A binder at this site on a peptidylprolyl isomerase from Saprolegniaceae faces a mixed chemical problem: the largely helical surface sets greasy side chains beside charges of both signs. Covering the former must be reconciled with accommodating the latter.

Target: MGILGAKVELAEAWRVDGNAAFQTKQFARAKACYEQGLRLLSCPDMCTLAQAEVEVLRQRLAILHVNTAACHLQDPEMFAATECENHCSKALQLDPSNVKAWYRRSQVYVRVGDMDKAKHDIARATNLEPTNAMLRKEQAHIINLVAAEAKNRKQLYQGAF

Starting binder, a 63-residue minibinder: MLRSLLKRFGSKAALILDMLDMVETERDWEIYRRFLEKHGATEADLDELEAEFRRRLREAADA

Backbone model:
Amino acid sequence: MGILGAKVELAEAWRVDGNAAFQTKQFARAKACYEQGLRLLSCPDMCTLAQAEVEVLRQRLAILHVNTAACHLQDPEMFAATECENHCSKALQLDPSNVKAWYRRSQVYVRVGDMDKAKHDIARATNLEPTNAMLRKEQAHIINLVAAEAKNRKQLYQGAF
Amino acid sequence: MLRSLLKRFGSKAALILDMLDMVETERDWEIYRRFLEKHGATEADLDELEAEFRRRLREAADA
């Protein structure tokens, strides 16, 4: 087994342990596990790898980023908006079809009050999984928040628009 | 201790020692120990690496 194969296998063991911690609501431990996997698989010389190896790394890194963001969203004491948003964005750079990354970034934007970005991201998630009722319900919720924000802004500025 | 690892793992020995820096808790050591056993580490190899892990852990607690 090559050095990359050893790193991938060990990062998978960290991910499995992180998932177990996540399921028991040990979100600090779960985050630490996922971050160890990210540290192990972050490869500055990725351009020297075969295309199949690059694809495996991109898929594994995207999952670890999305799982790290989930820890932020689940634990209010841990939540750091910029860090959580960066993880979601890294996952989307690696895999633009990652529904969980779009959904979770929309939730970061809801929490910080950027409803236009939240609307954009939840729409991307629903387009990727159009039969997912939870995503459609959240999209409707965000649309209502956008409408409420627009109405309040008009009333505050008294005819500014 | 490093010589024993070089005999068993060849060019991967440096990676194994570098990955030891990622082992911060007892649960982390359990994960890493299983990985090393799967890839041919002897009990002597594991004893040497555990001693180094315990040494690094004590130094981190004192810092």

All structures and outcomes here are computed, not measured, and real binding may differ. Substitutions are always in the binder, and each mutant is built on and compared with the best design so far.

## Mutant 1

Problem: Is there any binding penalty from Arg27→Tyr, Phe35→Asn and Lys38→Val in helix 3?

Solution: Yes, a penalty is predicted, and no reliable pose emerges. Arg27 and Lys38 formed salt bridges with target Asp17 and Glu9, while Phe35 covered target Ala6, Glu9 and Leu10. Losing two charges and a ring could hurt, but the blame cannot be divided.

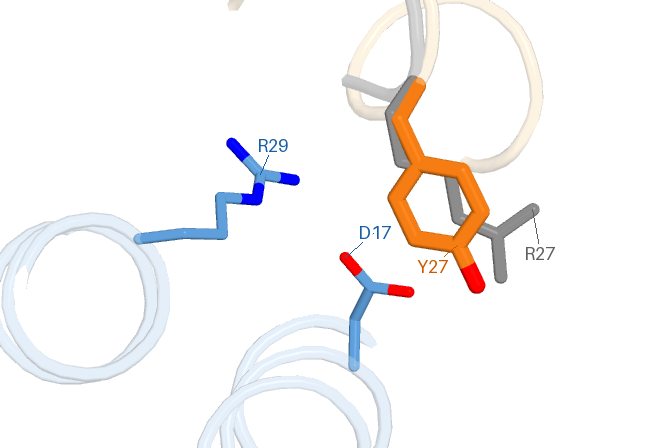
Arg27→Tyr overlaid on the earlier pose near target Asp17 and Arg29, with the old side chain gray, the new orange and target residues blue. In every panel, a dashed line is a polar contact in that particular model; some don't hold up in repeat predictions, and the text doesn't count them.

## Mutant 2

Problem: What's the binding verdict on Asp18→Glu and Met22→Ala in helix 2, with Ile31→Thr in helix 3?

Solution: Favorable: stronger predicted binding. The longer Glu18 reaches target Lys7 for a new salt bridge. Ala22 sheds methionine's packing but keeps the backbone hydrogen bond to target Gln36. Thr31 still lies against target Ala13, Trp14 and Asp17, adding a hydrogen bond to Asp17. Binder Leu15 also shifts toward target Ala6 and Leu10. All three substitutions carry forward, none with sole credit.

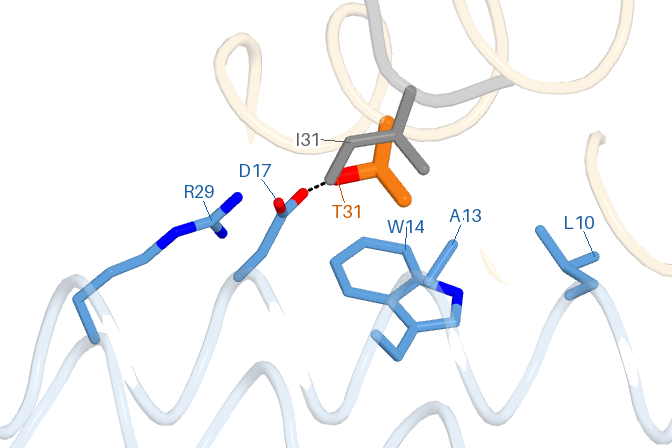
Ile31→Thr with target Ala13, Trp14 and Asp17.

## Mutant 3

Problem: Is the binder improved by Phe35→Ile in helix 3?

Solution: It appears not; predicted binding worsens, and the docking becomes uncertain. Isoleucine is hydrophobic too, but probably cannot span target Ala6, Glu9 and Leu10 as the flat ring does.

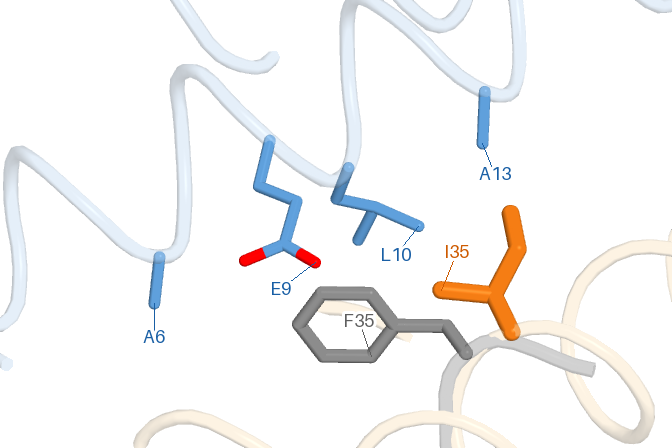
Phe35→Ile overlaid on the earlier pose, with target Ala6, Glu9 and Leu10.

## Mutant 4

Problem: Does the Phe35→Met mutant bind more tightly than the best design so far?

Solution: No; predicted binding is much weaker, with no dependable pose. Methionine offers reach but lacks a rigid face. Together with isoleucine, it suggests this patch needs the ring's shape as well as its greasiness.

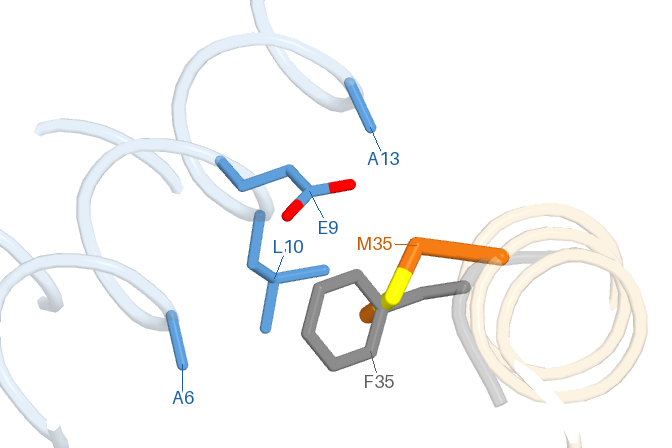
Phe35→Met overlaid on the earlier pose, with target Ala6, Glu9 and Leu10.

## Mutant 5

Problem: Does Asp28→Gln in helix 3 carry a binding penalty?

Solution: Yes, the model predicts one and cannot place the binder confidently. Asp28 rests on target Trp14, pairs with Arg29 and hydrogen-bonds to Gln36. Glutamine is longer and neutral, so the salt bridge is a likely casualty.

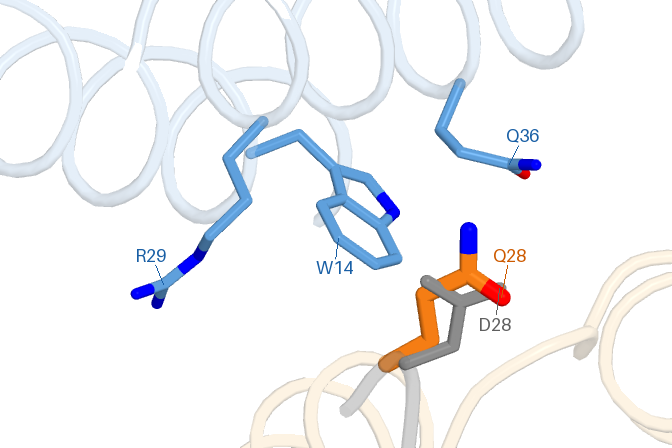
Asp28→Gln with target Trp14, Arg29 and Gln36.

## Mutant 6

Problem: What's the binding verdict on Met19→Val in helix 2?

Solution: Unfavorable: weaker computed binding and an unsettled pose. Met19 packs against target Leu10. Short, branched valine may not reach it, and is also less comfortable in a helix.

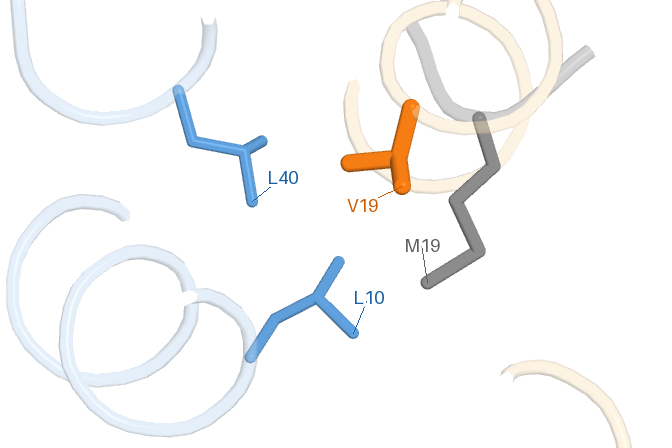
Met19→Val overlaid on the earlier pose, with target Leu10 and Leu40.

## Mutant 7

Problem: Do Asp21→Ala, Tyr32→Pro and Asp45→Glu, in helices 2, 3 and 4, improve the binder?

Solution: It appears not; predicted binding worsens sharply, leaving no trustworthy pose. Neither aspartate had a lasting target contact, whereas Tyr32 lay against target Leu10 and Trp14. Proline removes that ring and tends to break helices, making it the likeliest culprit, though it is not tested alone.

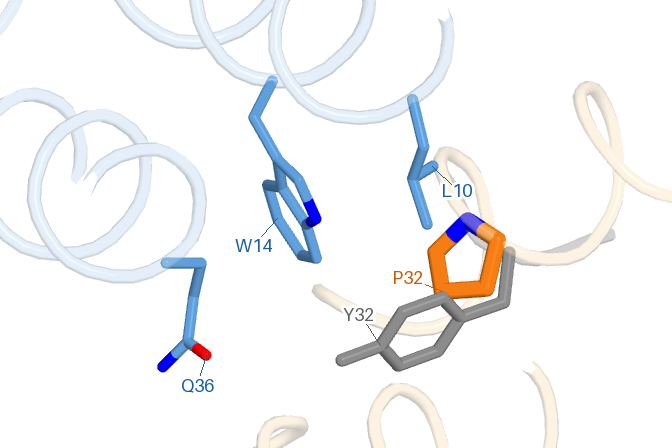
Tyr32→Pro with target Leu10, Trp14 and Gln36.

## Mutant 8

Problem: Does Lys12→Leu in helix 2 tighten binding to the target?

Solution: Yes, tighter binding is predicted, and Leu12 is kept. Lys12 only grazed target Met1, and Leu12 only grazes Ala6, while binder Leu15 regains packing on target Lys7. The benefit may be indirect, through a better-seated helix.

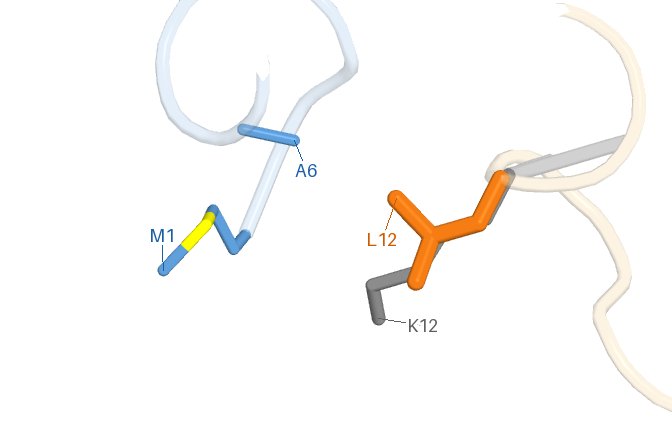
Lys12→Leu with target Met1 and Ala6.

## Mutant 9

Problem: Any binding penalty from Ser11→Glu, in the loop before helix 2?

Solution: None is predicted, and no bonus either. Serine brushes target Met1 and Ile3; glutamate also brushes Gly2 but forms no salt bridge. Ser11 stays for the next mutant.

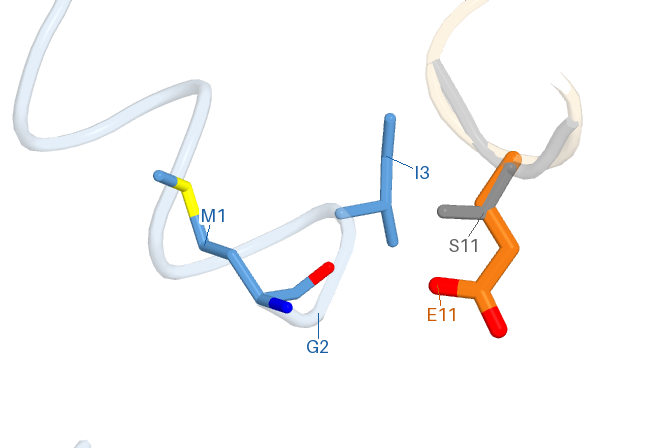
Ser11→Glu with target Met1, Gly2 and Ile3.

## Mutant 10

Problem: What's the binding verdict on Val23→Gly, in the loop between helices 2 and 3?

Solution: Unfavorable: far weaker predicted binding, with no clear docking. Val23 has no steady target contact, so contacts do not explain this. Glycine may loosen the turn that aligns the two helices.

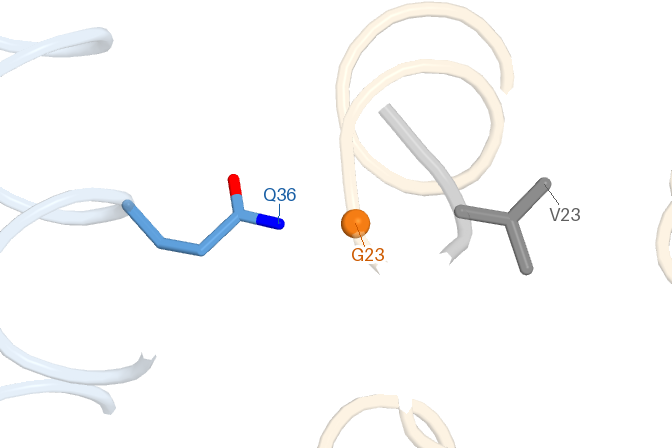
Val23→Gly overlaid on the earlier pose, near target Gln36.

## Mutant 11

Problem: Is the binder improved by Asp28→Leu in helix 3?

Solution: It appears not; computed binding falls steeply and the pose is uncertain. Leucine might suit target Trp14, but cannot pair with Arg29. It fares worse than glutamine, suggesting that polarity helps here and negative charge helps more.

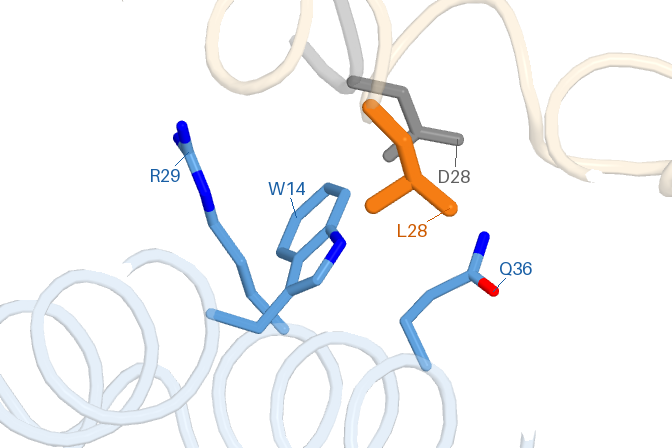
Asp28→Leu with target Trp14, Arg29 and Gln36.

## Mutant 12

Problem: Does Thr25→Phe, in the loop before helix 3, give tighter binding?

Solution: No; binding is expected to be much weaker, and no firm pose is found. Thr25 merely skims target Arg29, which explains little. A bulky ring may crowd the turn, or the hydroxyl may help start helix 3.

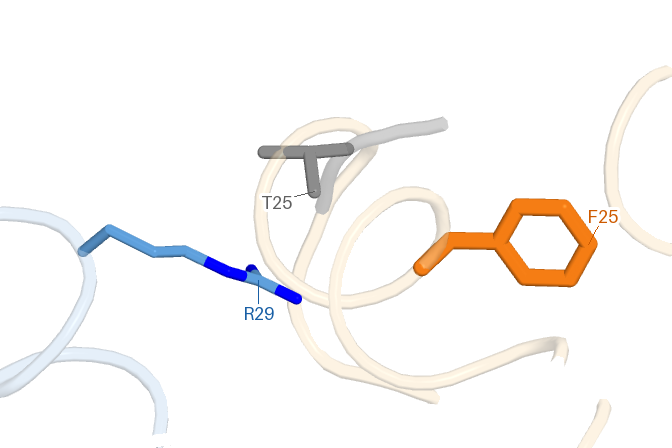
Thr25→Phe overlaid on the earlier pose, near target Arg29.

## Mutant 13

Problem: Is there a binding penalty from Glu18→Leu and Met19→Asp in helix 2, with Lys38→His in helix 3?

Solution: Yes, a large predicted one, without a credible pose. Glu18 and Lys38 made salt bridges to target Lys7 and Glu9, and Met19 covered target Leu10. The mutant endangers both bridges and puts charge beside a greasy residue; the separate costs are unknown.

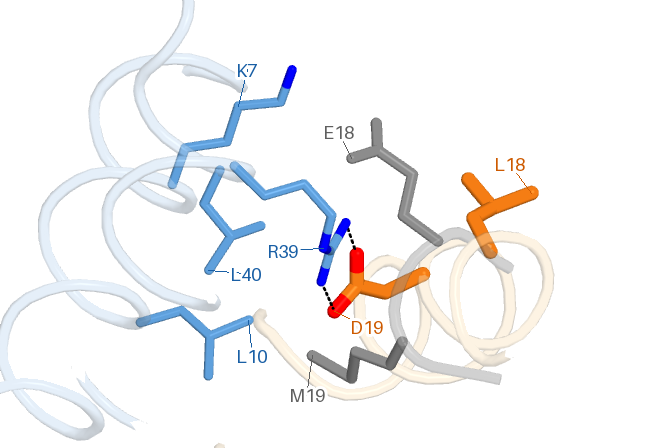
Glu18→Leu and Met19→Asp with target Lys7, Leu10, Arg39 and Leu40.

## Mutant 14

Problem: What's the binding verdict on Leu15→Val in helix 2?

Solution: Unfavorable: much weaker modelled binding, and the placement is unreliable. Leu15 nestles against target Ala6, Lys7 and Leu10. Valine, one carbon smaller and branched nearer the backbone, probably leaves that space underfilled.

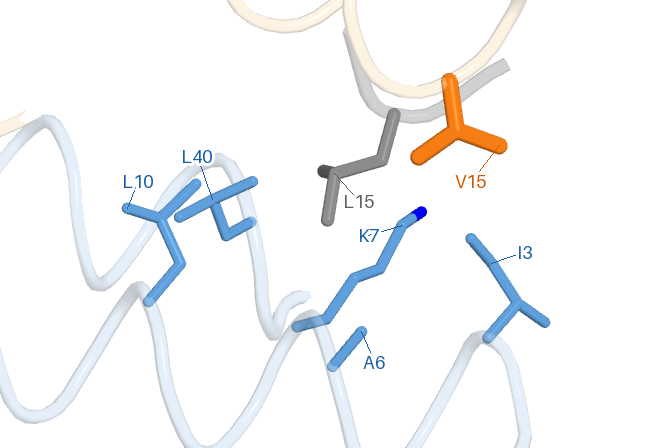
Leu15→Val overlaid on the earlier pose, with target Ala6, Lys7 and Leu10.

## Mutant 15

Problem: Is the binder improved by Arg27→Glu in helix 3?

Solution: It appears so; predicted binding strengthens, and Glu27 is kept. By now Arg27 hydrogen-bonds to target Gln26 but holds its positive charge close to target Arg29. Glutamate gives up that bond while keeping the packing and backbone hydrogen bond with Arg29. Relief of repulsion is the likely gain.

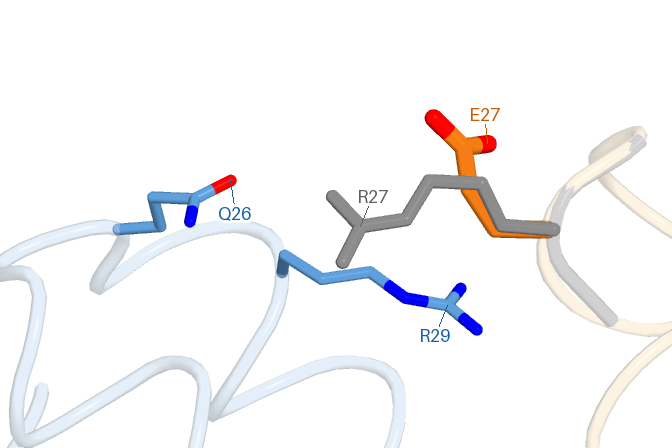
Arg27→Glu with target Gln26 and Arg29.

## Mutant 16

Problem: Does the Lys38→Leu mutant, altered in helix 3, bind more tightly?

Solution: No; predicted binding is far weaker, with the pose in doubt. Lys38 forms a salt bridge with target Glu9, which leucine cannot replace. This single substitution suggests the lost lysine also contributed in mutants 1 and 13.

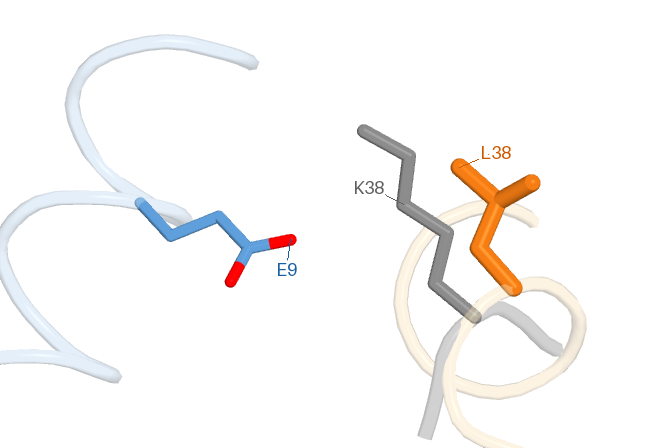
Lys38→Leu overlaid on the earlier pose, with target Glu9.

## Mutant 17

Problem: Any binding penalty from Ser11→Glu in the loop, Ala22→Val in helix 2 and Tyr32→Trp in helix 3?

Solution: Yes, a heavy one is predicted. Val22 still meets target Arg39 but loses the backbone hydrogen bond to Gln36. Trp32 only brushes target Trp14, where tyrosine packed against both Leu10 and Trp14. Glu11 was neutral alone, so suspicion falls on one or both of the other, bulkier replacements.

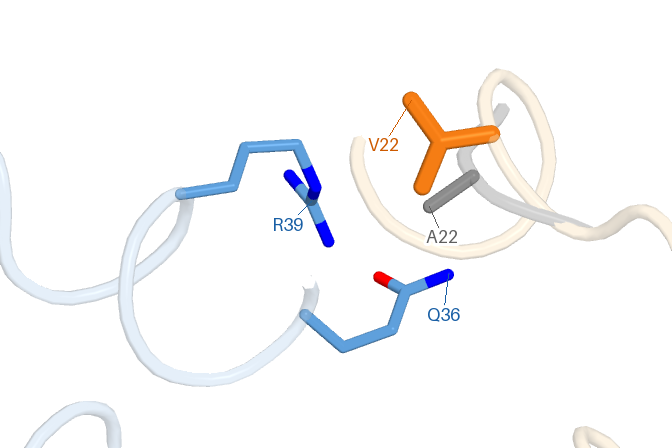
Ala22→Val with target Gln36 and Arg39.

## Mutant 18

Problem: What's the binding verdict on Ser11→Glu in the loop with Glu43→Gln in helix 4?

Solution: Favorable: stronger predicted binding, and both carry forward. Glu11 again just grazes the target's first three residues, and position 43 has no steady contact either way. Glu11's earlier neutrality points toward Gln43 or the combination, but the contacts offer no explanation.

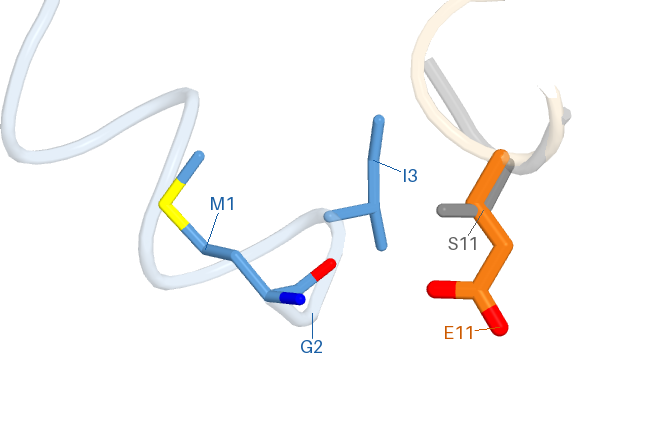
Ser11→Glu with target Met1, Gly2 and Ile3.

## Mutant 19

Problem: Is the binder improved by Glu50→Arg in helix 4?

Solution: It appears so; computed binding improves, and Arg50 is kept. Neither side chain holds a target contact, so any reason is speculative, perhaps a better charge balance within the binder.

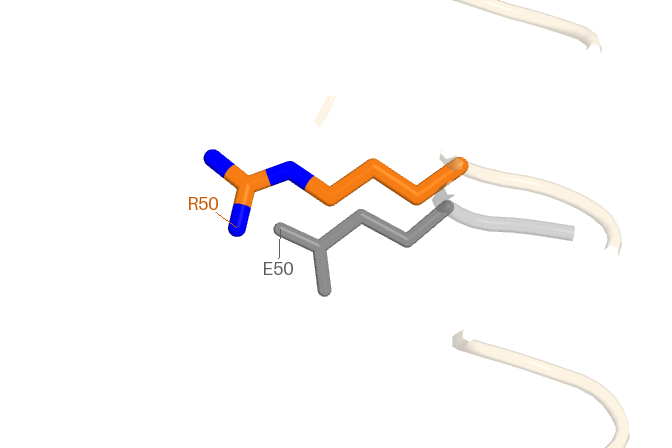
Glu50→Arg, with no target residue close enough to draw.

## What the target wants

Mutant 19 is the overall best, with a confidently modelled interface and far better predicted binding than the start. It carries Ser11→Glu, Lys12→Leu, Asp18→Glu, Met22→Ala, Arg27→Glu, Ile31→Thr, Glu43→Gln and Glu50→Arg.

Final binder: MLRSLLKRFGELAALILEMLDAVETEEDWETYRRFLEKHGATQADLDELRAEFRRRLREAADA

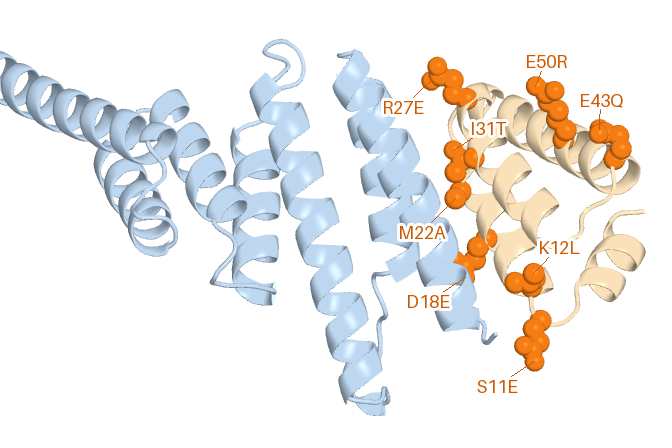
The final complex, with the target pale blue, the binder pale orange and substituted side chains as orange spheres.

The predictions favor a hydrophobic center around target Leu10, covered by binder Leu15, Met19, Tyr32 and Phe35. Shape matters: leucine and methionine beat valine at 15 and 19, and the ring at 35 beats both aliphatic alternatives.

Around that center they favor matched charges. In the final model, binder Glu27 and Asp28 both form salt bridges with target Arg29, which also hydrogen-bonds to binder Thr25. Binder Glu18 pairs with target Lys7, Arg34 with target Asp17, and Lys38 with target Glu9, aided by a hydrogen bond from binder His39. Small Ala22 and polar Thr31 in the binder hydrogen-bond to target Gln36 and Asp17, though their individual worth is untested.

The predictions argue against neutralizing binder positions 28 or 38, placing positive charge beside target Arg29, and disturbing the binder's turn with glycine at 23 or a bulky ring at 25.